Biochemist: The site on this Acinetobacter SCP2 domain-containing protein is mostly strands, where acidic side chains lie among lysines, amides and small hydrophobic groups. How does a nanobody cover so polar a surface and make up for the water it displaces?

The target sequence is: MTAYDLEIRHPHHHSDDEAEFFEEMSAQEIMEKFNAMNWKQLQILMLQMRGGKAEFTVTDNMQNLAVQISLIEMPETEALTFNFESDIEVSVEQSNLFGFLKYSKAVDVAFQGLNLAAARHLLDAFTHQELDVIRKLYLQPDKTSAAE

The starting nanobody is: EVQLVESGGGLVQPGGSLRLSCAASRFDFYSYVMYWVRQAPGKGLEWVSEIRGIRGYTKYPDSVKGRFTISRDNAKNTLYLQMNSLRPEDTAVYYCAAVDKFNYESPPRGNFDYRGQGTLVTVSS

This is the structural model for those sequences.
């Protein structure tokens, strides 16, 4: 059974020692903690703090992988919007200027502009070791449709 | 209005060490992949280190691997390059550079969102 470390940074946390830290959590405990987060209250705090951060970071020390879900400040909308960052690598095919020479590069999987359901889905996949599901979602032509 | 300012360059003997700093203003390091790059006289820009990701993974070309160490202090908005066992071929102007963390390449291809003015390192007897 894989255990995870969790770090939670609230908008008023300005140093690393102010973050909440939990060791050796199960996948179920991570998801329960994520679902218990009051993201709307954190959104309000981010606007009041003008640049504070709300970050939910999960680390698998056995595989040396981490993911971070962060709330994006969106002053022109009420919608909760998230970024998902990770250390999960994929190979991405690239081509030269004219498209006839192709090569591969490695990049870290990341998603921008997620709603809450999409962020939760990716976190659930990570805590169930479904890394190839996450990679496939990233490699789709439309990366913004991760929730579908 | 964003500024990256390098410092710590100078004259050093072969085998010596220097530590470069890159101070950022109006710049959130969490939003970028950070690099050190250098340009020797009469040569093109050469990548010498990269730091990225949640855990701060670092990468180096073989020419400096084991001798150079990139690090960052996100609370102080400062990037560092520790250079040890310096050689005459390390003589160059050193720049810190940044690319948006959602639109970077590794290794970089020379298109940076920001680059500082540089600091000169001369390795000579």
């Amino acid at each position: 059974m894989t255990a995870y470390d969790l770090e939670i940074r609230h908008p008023h946390h300005h140093s690393d020692d102010e973050a909440e830290f939990f060791e050796e959590m199960s996948a179920q405990e991570i998801m329960e903690k994520f679902n218990a987060m009051n993201w709307k209250q954190l959104q309000i705090l981010m606007l009041q703090m003008r640049g504070g951060k709300a970050e939910f970071t999960v680390t698998d020390n056995m595989q040396n992988l981490a993911v971070q879900i962060s709330l994006i400040e969106m002053p022109e909308t009420e919608a909760l919007t998230f970024n998902f960052e990770s250390d999960i690598e994929v190979s991405v095919e690239q081509s030269n200027l004219f498209g006839f020479l192709k090569y591969s590069k490695a990049v870290d999987v990341a998603f921008q502009g997620l709603n809450l359901a999409a962020a939760r889905h990716l976190l659930d996949a990570f805590t169930h070791q479904e890394l190839d599901v996450i990679r496939k979602l990233y490699l789709q032509p439309d990366k913004t449709s991760a929730a579908e | 209005e964003v500024q990256l300012v390098e410092s710590g360059g100078g004259l050093v003997q072969p085998g010596g060490s220097l530590r470069l700093s890159c101070a950022a203003s109006r710049f959130d390091f969490y939003s970028y992949v950070m690099y050190w790059v250098r340009q020797a006289p009469g040569k093109g820009l050469e990548w010498v280190s990269e730091i990225r990701g949640i855990r701060g993974y670092t990468k180096y070309p073989d020419s400096v691997k084991g001798r150079f160490t990139i690090s960052r202090d996100n609370a102080k908005n400062t990037l560092y390059l520790q250079m040890n066992s310096l050689r005459p071929e390390d003589t160059a102007v050193y720049y810190c550079a940044a690319v948006d963390k959602f639109n970077y390449e590794s290794p970089p291809r020379g298109n940076f969102d920001y680059r500082g003015q540089g600091t000169l390192v001369t390795v000579s007897s």

Structural biologist: We can compare variants, numbering each chain sequentially rather than by an antibody scheme. All structures and binding outcomes here are computed, with no measurements behind them.

Biochemist: Is the nanobody candidate R55->S + E105->R a stronger or weaker binder than the start?

Structural biologist: A weaker one, as predicted. In CDR2, R55 hydrogen-bonds to target N64 and rests against A66 and D87; in CDR3, E105 pairs with target K105. The variant has no reliable placement, and either change could be responsible.

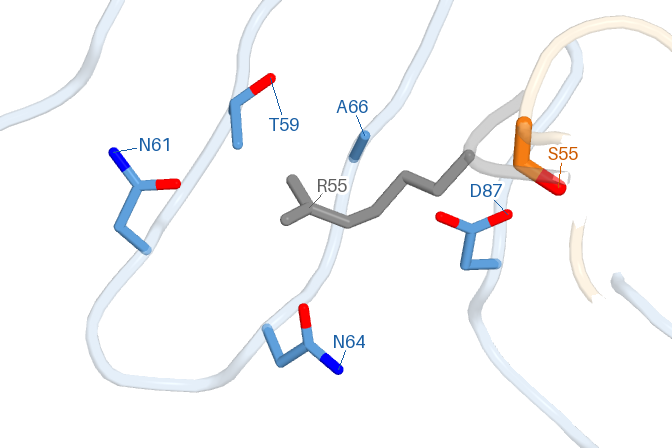
R55->S is overlaid on the earlier pose near target N64, A66 and D87, with the old side chain gray, the new orange and target residues blue. Each close-up shows one of several predicted models, with close polar atoms joined by dashes; the description keeps to bonds found in a majority of the models.

Biochemist: How is binding affected by R52->L?

Structural biologist: Negatively, in the prediction. Binder R52 forms salt bridges with target E89 and D108. No dependable pose emerges with leucine, which presumably misses that charge pairing.

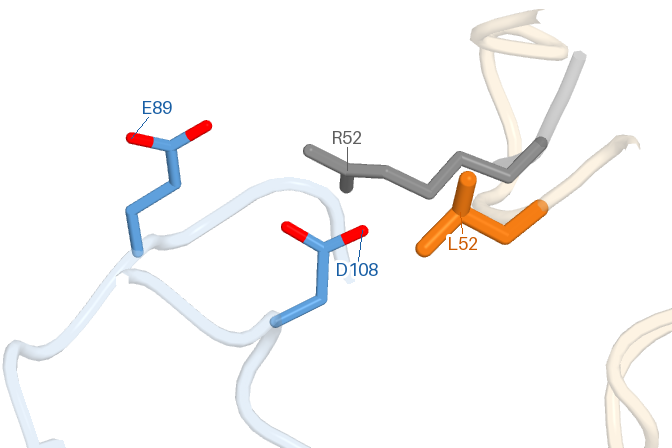
R52->L is shown near target E89 and D108.

Biochemist: Does D28->G + F102->L improve, impair or maintain binding?

Structural biologist: It is expected to impair it. Binder D28 pairs with target K53, while binder F102 lies against target N83, E85, A110 and Q112. The new contacts are uncertain, and I cannot separate losing the charge from losing the ring.

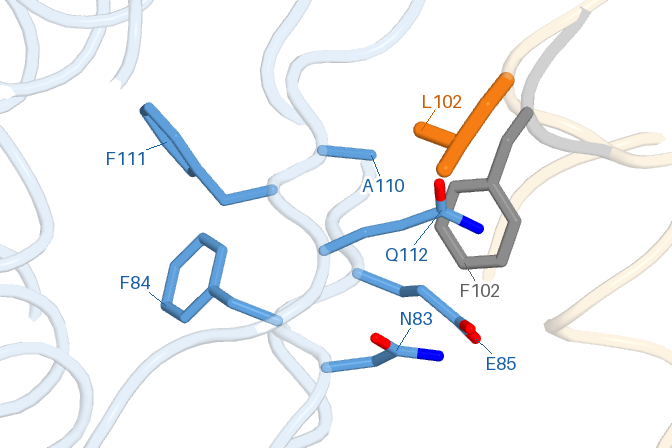
F102->L is shown near target N83, E85, A110 and Q112.

Biochemist: Would I54->R + E105->S strengthen binding?

Structural biologist: No, predicted binding weakens. Binder I54 nestles against target A66, V67, Q68, E85 and S86, and its backbone hydrogen-bonds to D87. Arginine may fit poorly there, but serine also gives up the bridge to target K105, and the pose is unresolved.

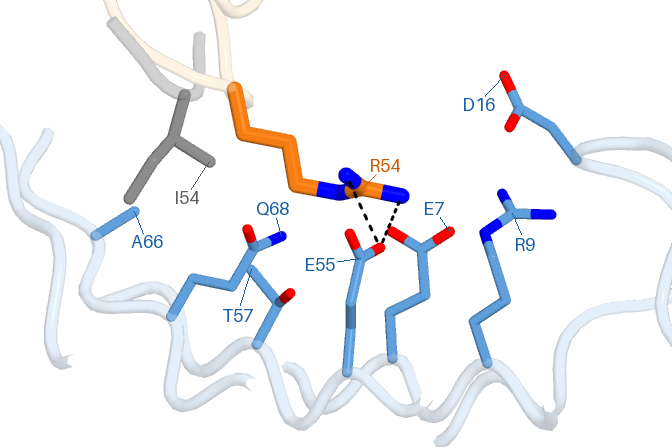
I54->R is shown with target T57, A66 and Q68.

Biochemist: Is R52->H + R55->F stronger or weaker than the current lead?

Structural biologist: Weaker, by prediction, with no trustworthy pose. Replacing these arginines plausibly costs the salt bridges to target E89 and D108 and the hydrogen bond to N64.

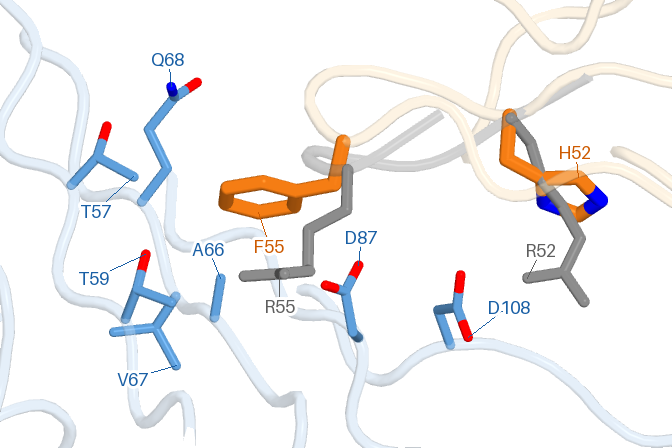
R52->H + R55->F is overlaid on the earlier pose near target A66, D87 and D108.

Biochemist: What does Y104->D do to binding?

Structural biologist: It lowers the predicted affinity. Binder Y104 hydrogen-bonds to the backbone of target D108. An aspartate might be repelled by that acidic neighbor, though no reliable structure confirms this.

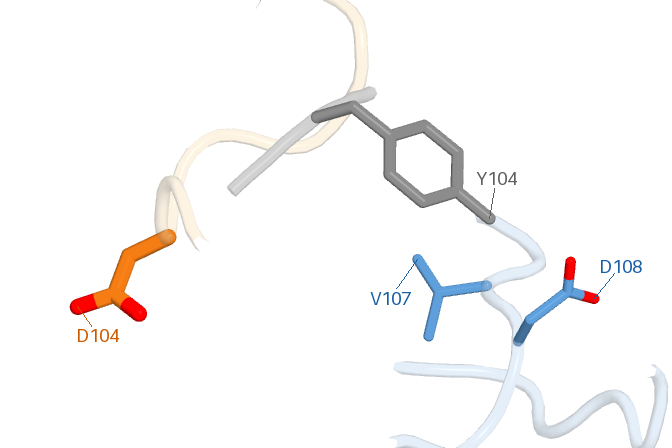
Y104->D is overlaid on the earlier pose beside target V107 and D108.

Biochemist: What is your estimate for Y57->S + E105->Q?

Structural biologist: Binding is predicted to hold steady, so the start remains the current lead. Neither tyrosine nor serine at binder position 57 makes a lasting contact. Glutamine trades the bridge to target K105 for a glancing touch, while binder R55 gains contact with target T59, perhaps compensating.

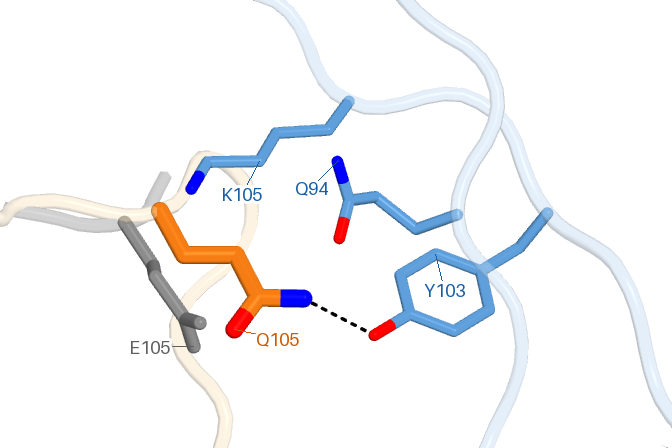
E105->Q is shown near target Q94, Y103 and K105.

Biochemist: If the binder carried Y104->A, would it bind more strongly?

Structural biologist: Yes, much more strongly in the prediction, and this becomes the current lead. Alanine loses the hydrogen bond to target D108 and only grazes V107. Target E89 switches partners from binder R52 to K59, and binder E105 gains packing against target V107. Since aspartate fares worse, I infer that a small, uncharged residue lets the neighbors settle.

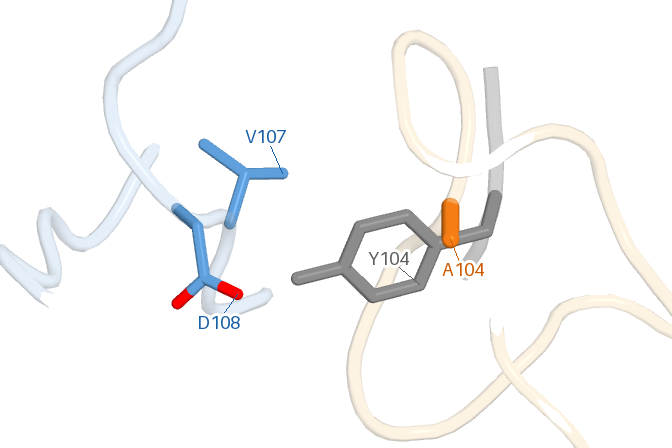
Y104->A is shown beside target V107 and D108.

Biochemist: On that background, does R52->L make a stronger binder or a weaker one?

Structural biologist: A far weaker one, as modelled, with no convincing placement. Binder R52 still bridges to target D108 in the current lead, so that pairing appears important even without E89.

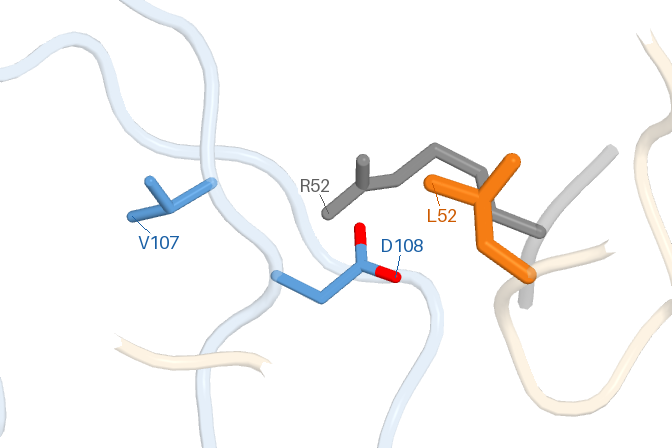
R52->L is shown near target V107 and D108.

Biochemist: How does binding respond to E105->D + R109->D?

Structural biologist: It is predicted to fall sharply. Binder E105 now engages target Q94, K105 and V107, whereas binder R109 just brushes K105. Aspartate at 105 keeps the charge but may lack the reach; paired changes and an uncertain pose leave that open.

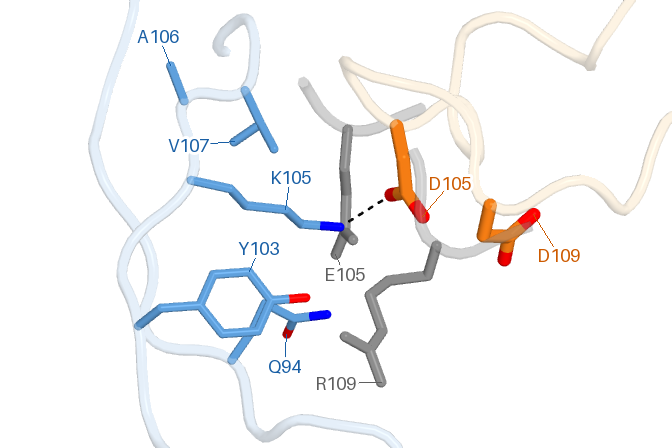
E105->D + R109->D is shown near target Q94, K105 and V107.

Biochemist: Would you expect Y57->H to improve, impair or maintain binding?

Structural biologist: Maintain it, by the prediction, so the change is not kept. In the current lead, Y57 touches target D87 and hydrogen-bonds to D108. Histidine still touches D87 but bonds to the backbone of target N64. That may be an even exchange, though packing also shifts at binder I54, F102 and E105.

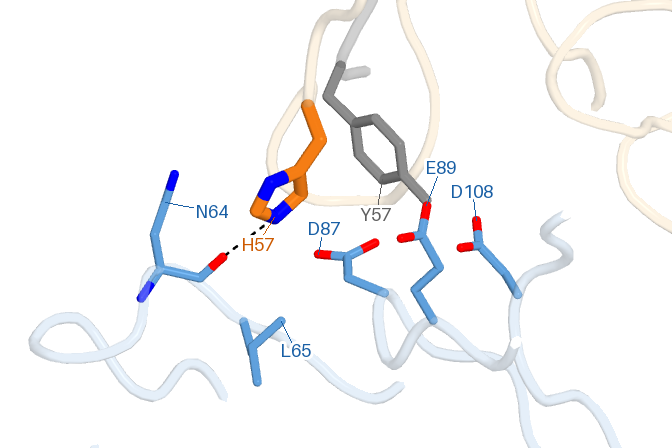
Y57->H is shown near target N64, D87 and D108.

Biochemist: Would Y57->R + F102->R bind more tightly?

Structural biologist: No, computed binding is far weaker. This removes both the tyrosine beside target D87 and D108 and the phenyl ring against target N83, E85, A110 and Q112. The arginines cannot be placed with confidence, so this candidate alone cannot tell us which is at fault.

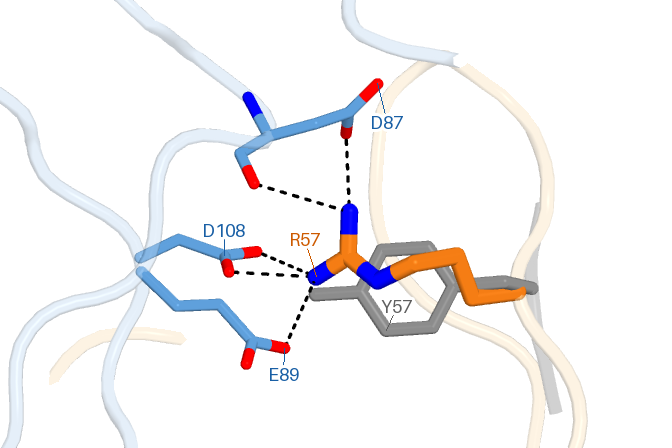
Y57->R is shown near target D87, E89 and D108.

Biochemist: Which describes S106->Y, stronger or weaker?

Structural biologist: Much weaker, according to the prediction. Binder S106 shares a main-chain hydrogen bond with target A106. Tyrosine has the same backbone, so its bulk may be the obstacle, although the pose is undetermined.

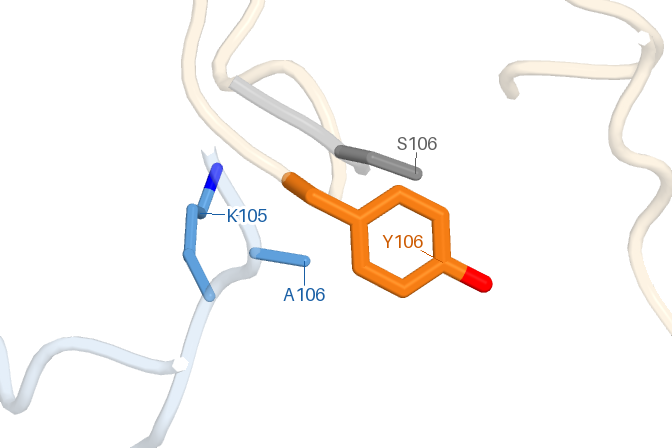
S106->Y is overlaid on the earlier pose beside target K105 and A106.

Biochemist: How is binding affected by I54->H?

Structural biologist: Very negatively, in the model, and no clear pose remains. A flat, polar ring probably cannot reproduce isoleucine's branched fit against target A66, V67 and Q68.

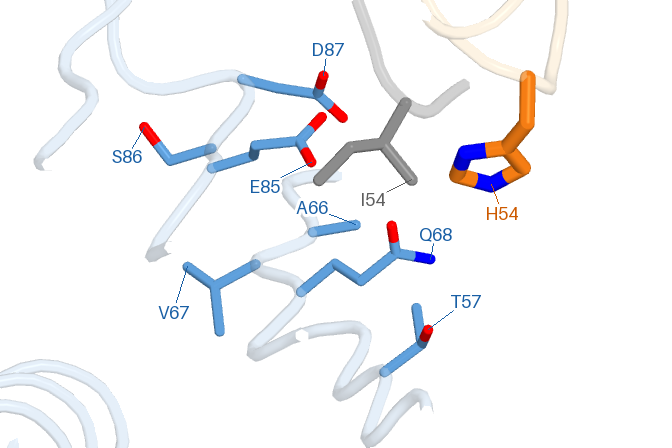
I54->H is shown among target A66, V67, Q68, E85, S86 and D87.

Biochemist: Does Y57->R + R109->D improve, impair or maintain binding?

Structural biologist: It is predicted to improve it, and both changes enter the current lead. Binder R57 keeps tyrosine's packing against target D87 and forms salt bridges with D87, E89 and D108. Binder position 109 still only skims target K105. Elsewhere, binder P107 gains contact with K105, and binder F102 loses target E85.

Charge matching at 57 is a plausible reason, but neither change is isolated. Each also appears in a much poorer candidate, which casts suspicion on their partners there, F102->R and E105->D.

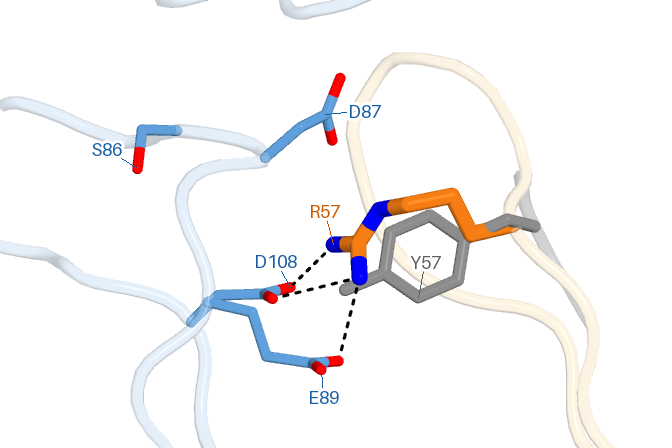
Y57->R is shown with target S86, D87, E89 and D108.

Biochemist: If the binder carried S106->F, would binding strengthen?

Structural biologist: No, it is predicted to weaken greatly. Phenylalanine leans on target K105, and its backbone bonds to target Y103 instead of A106. Binder I54 loses its contacts with target S86 and D87, binder R55 loses packing on D87, and binder R52 approaches the like-charged K105. A ring here seems to push the interface out of register.

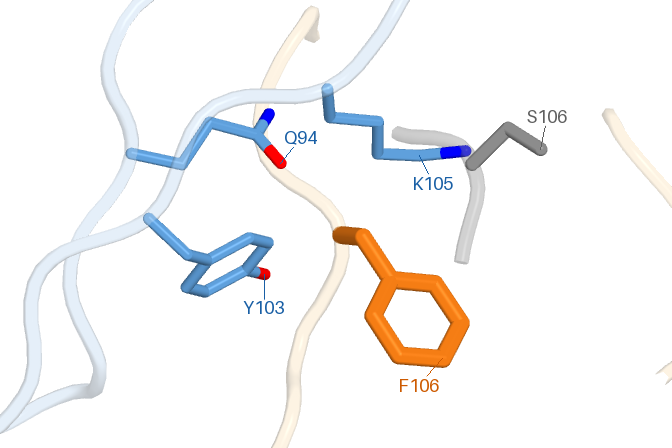
S106->F is shown near target Q94, Y103 and K105, with the old binder overlaid on the new pose.

Biochemist: Which candidate ranks highest overall?

Structural biologist: The one carrying Y57->R + Y104->A + R109->D. It is predicted to bind far better than the start, with moderate confidence in its modelled interface.

Its sequence is: EVQLVESGGGLVQPGGSLRLSCAASRFDFYSYVMYWVRQAPGKGLEWVSEIRGIRGRTKYPDSVKGRFTISRDNAKNTLYLQMNSLRPEDTAVYYCAAVDKFNAESPPDGNFDYRGQGTLVTVSS

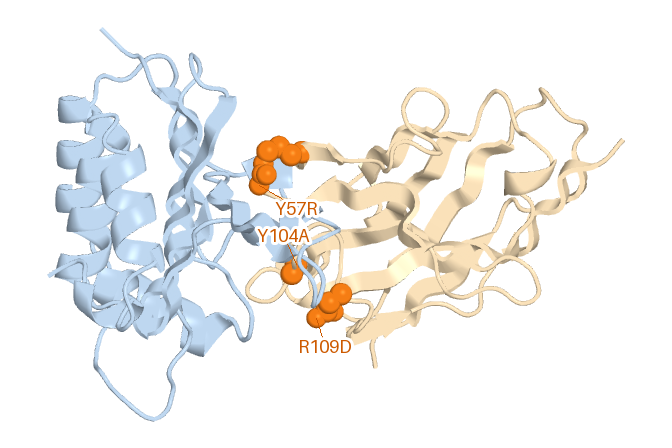
The whole complex shows the target in pale blue and the binder in pale orange, with side chains that differ from the start as orange spheres.

Biochemist: So what does this target want from a binder?

Structural biologist: The predictions favor a positive CDR2, with R52, R57 and K59 facing the target's acidic D87, E89 and D108. Alongside, they favor a branched hydrophobic I54 against target A66 to Q68. Binder R55, D28, K101 and the aromatic F102 also make contacts, though their individual worth is not isolated.

In CDR3, they favor a small, uncharged residue at 104, a compact S106 pairing with the target backbone and, more tentatively, the reach of glutamate or glutamine at 105. They argue against leucine at 52, bulky polar residues at 54, aspartate at 104 and aromatic rings at 106.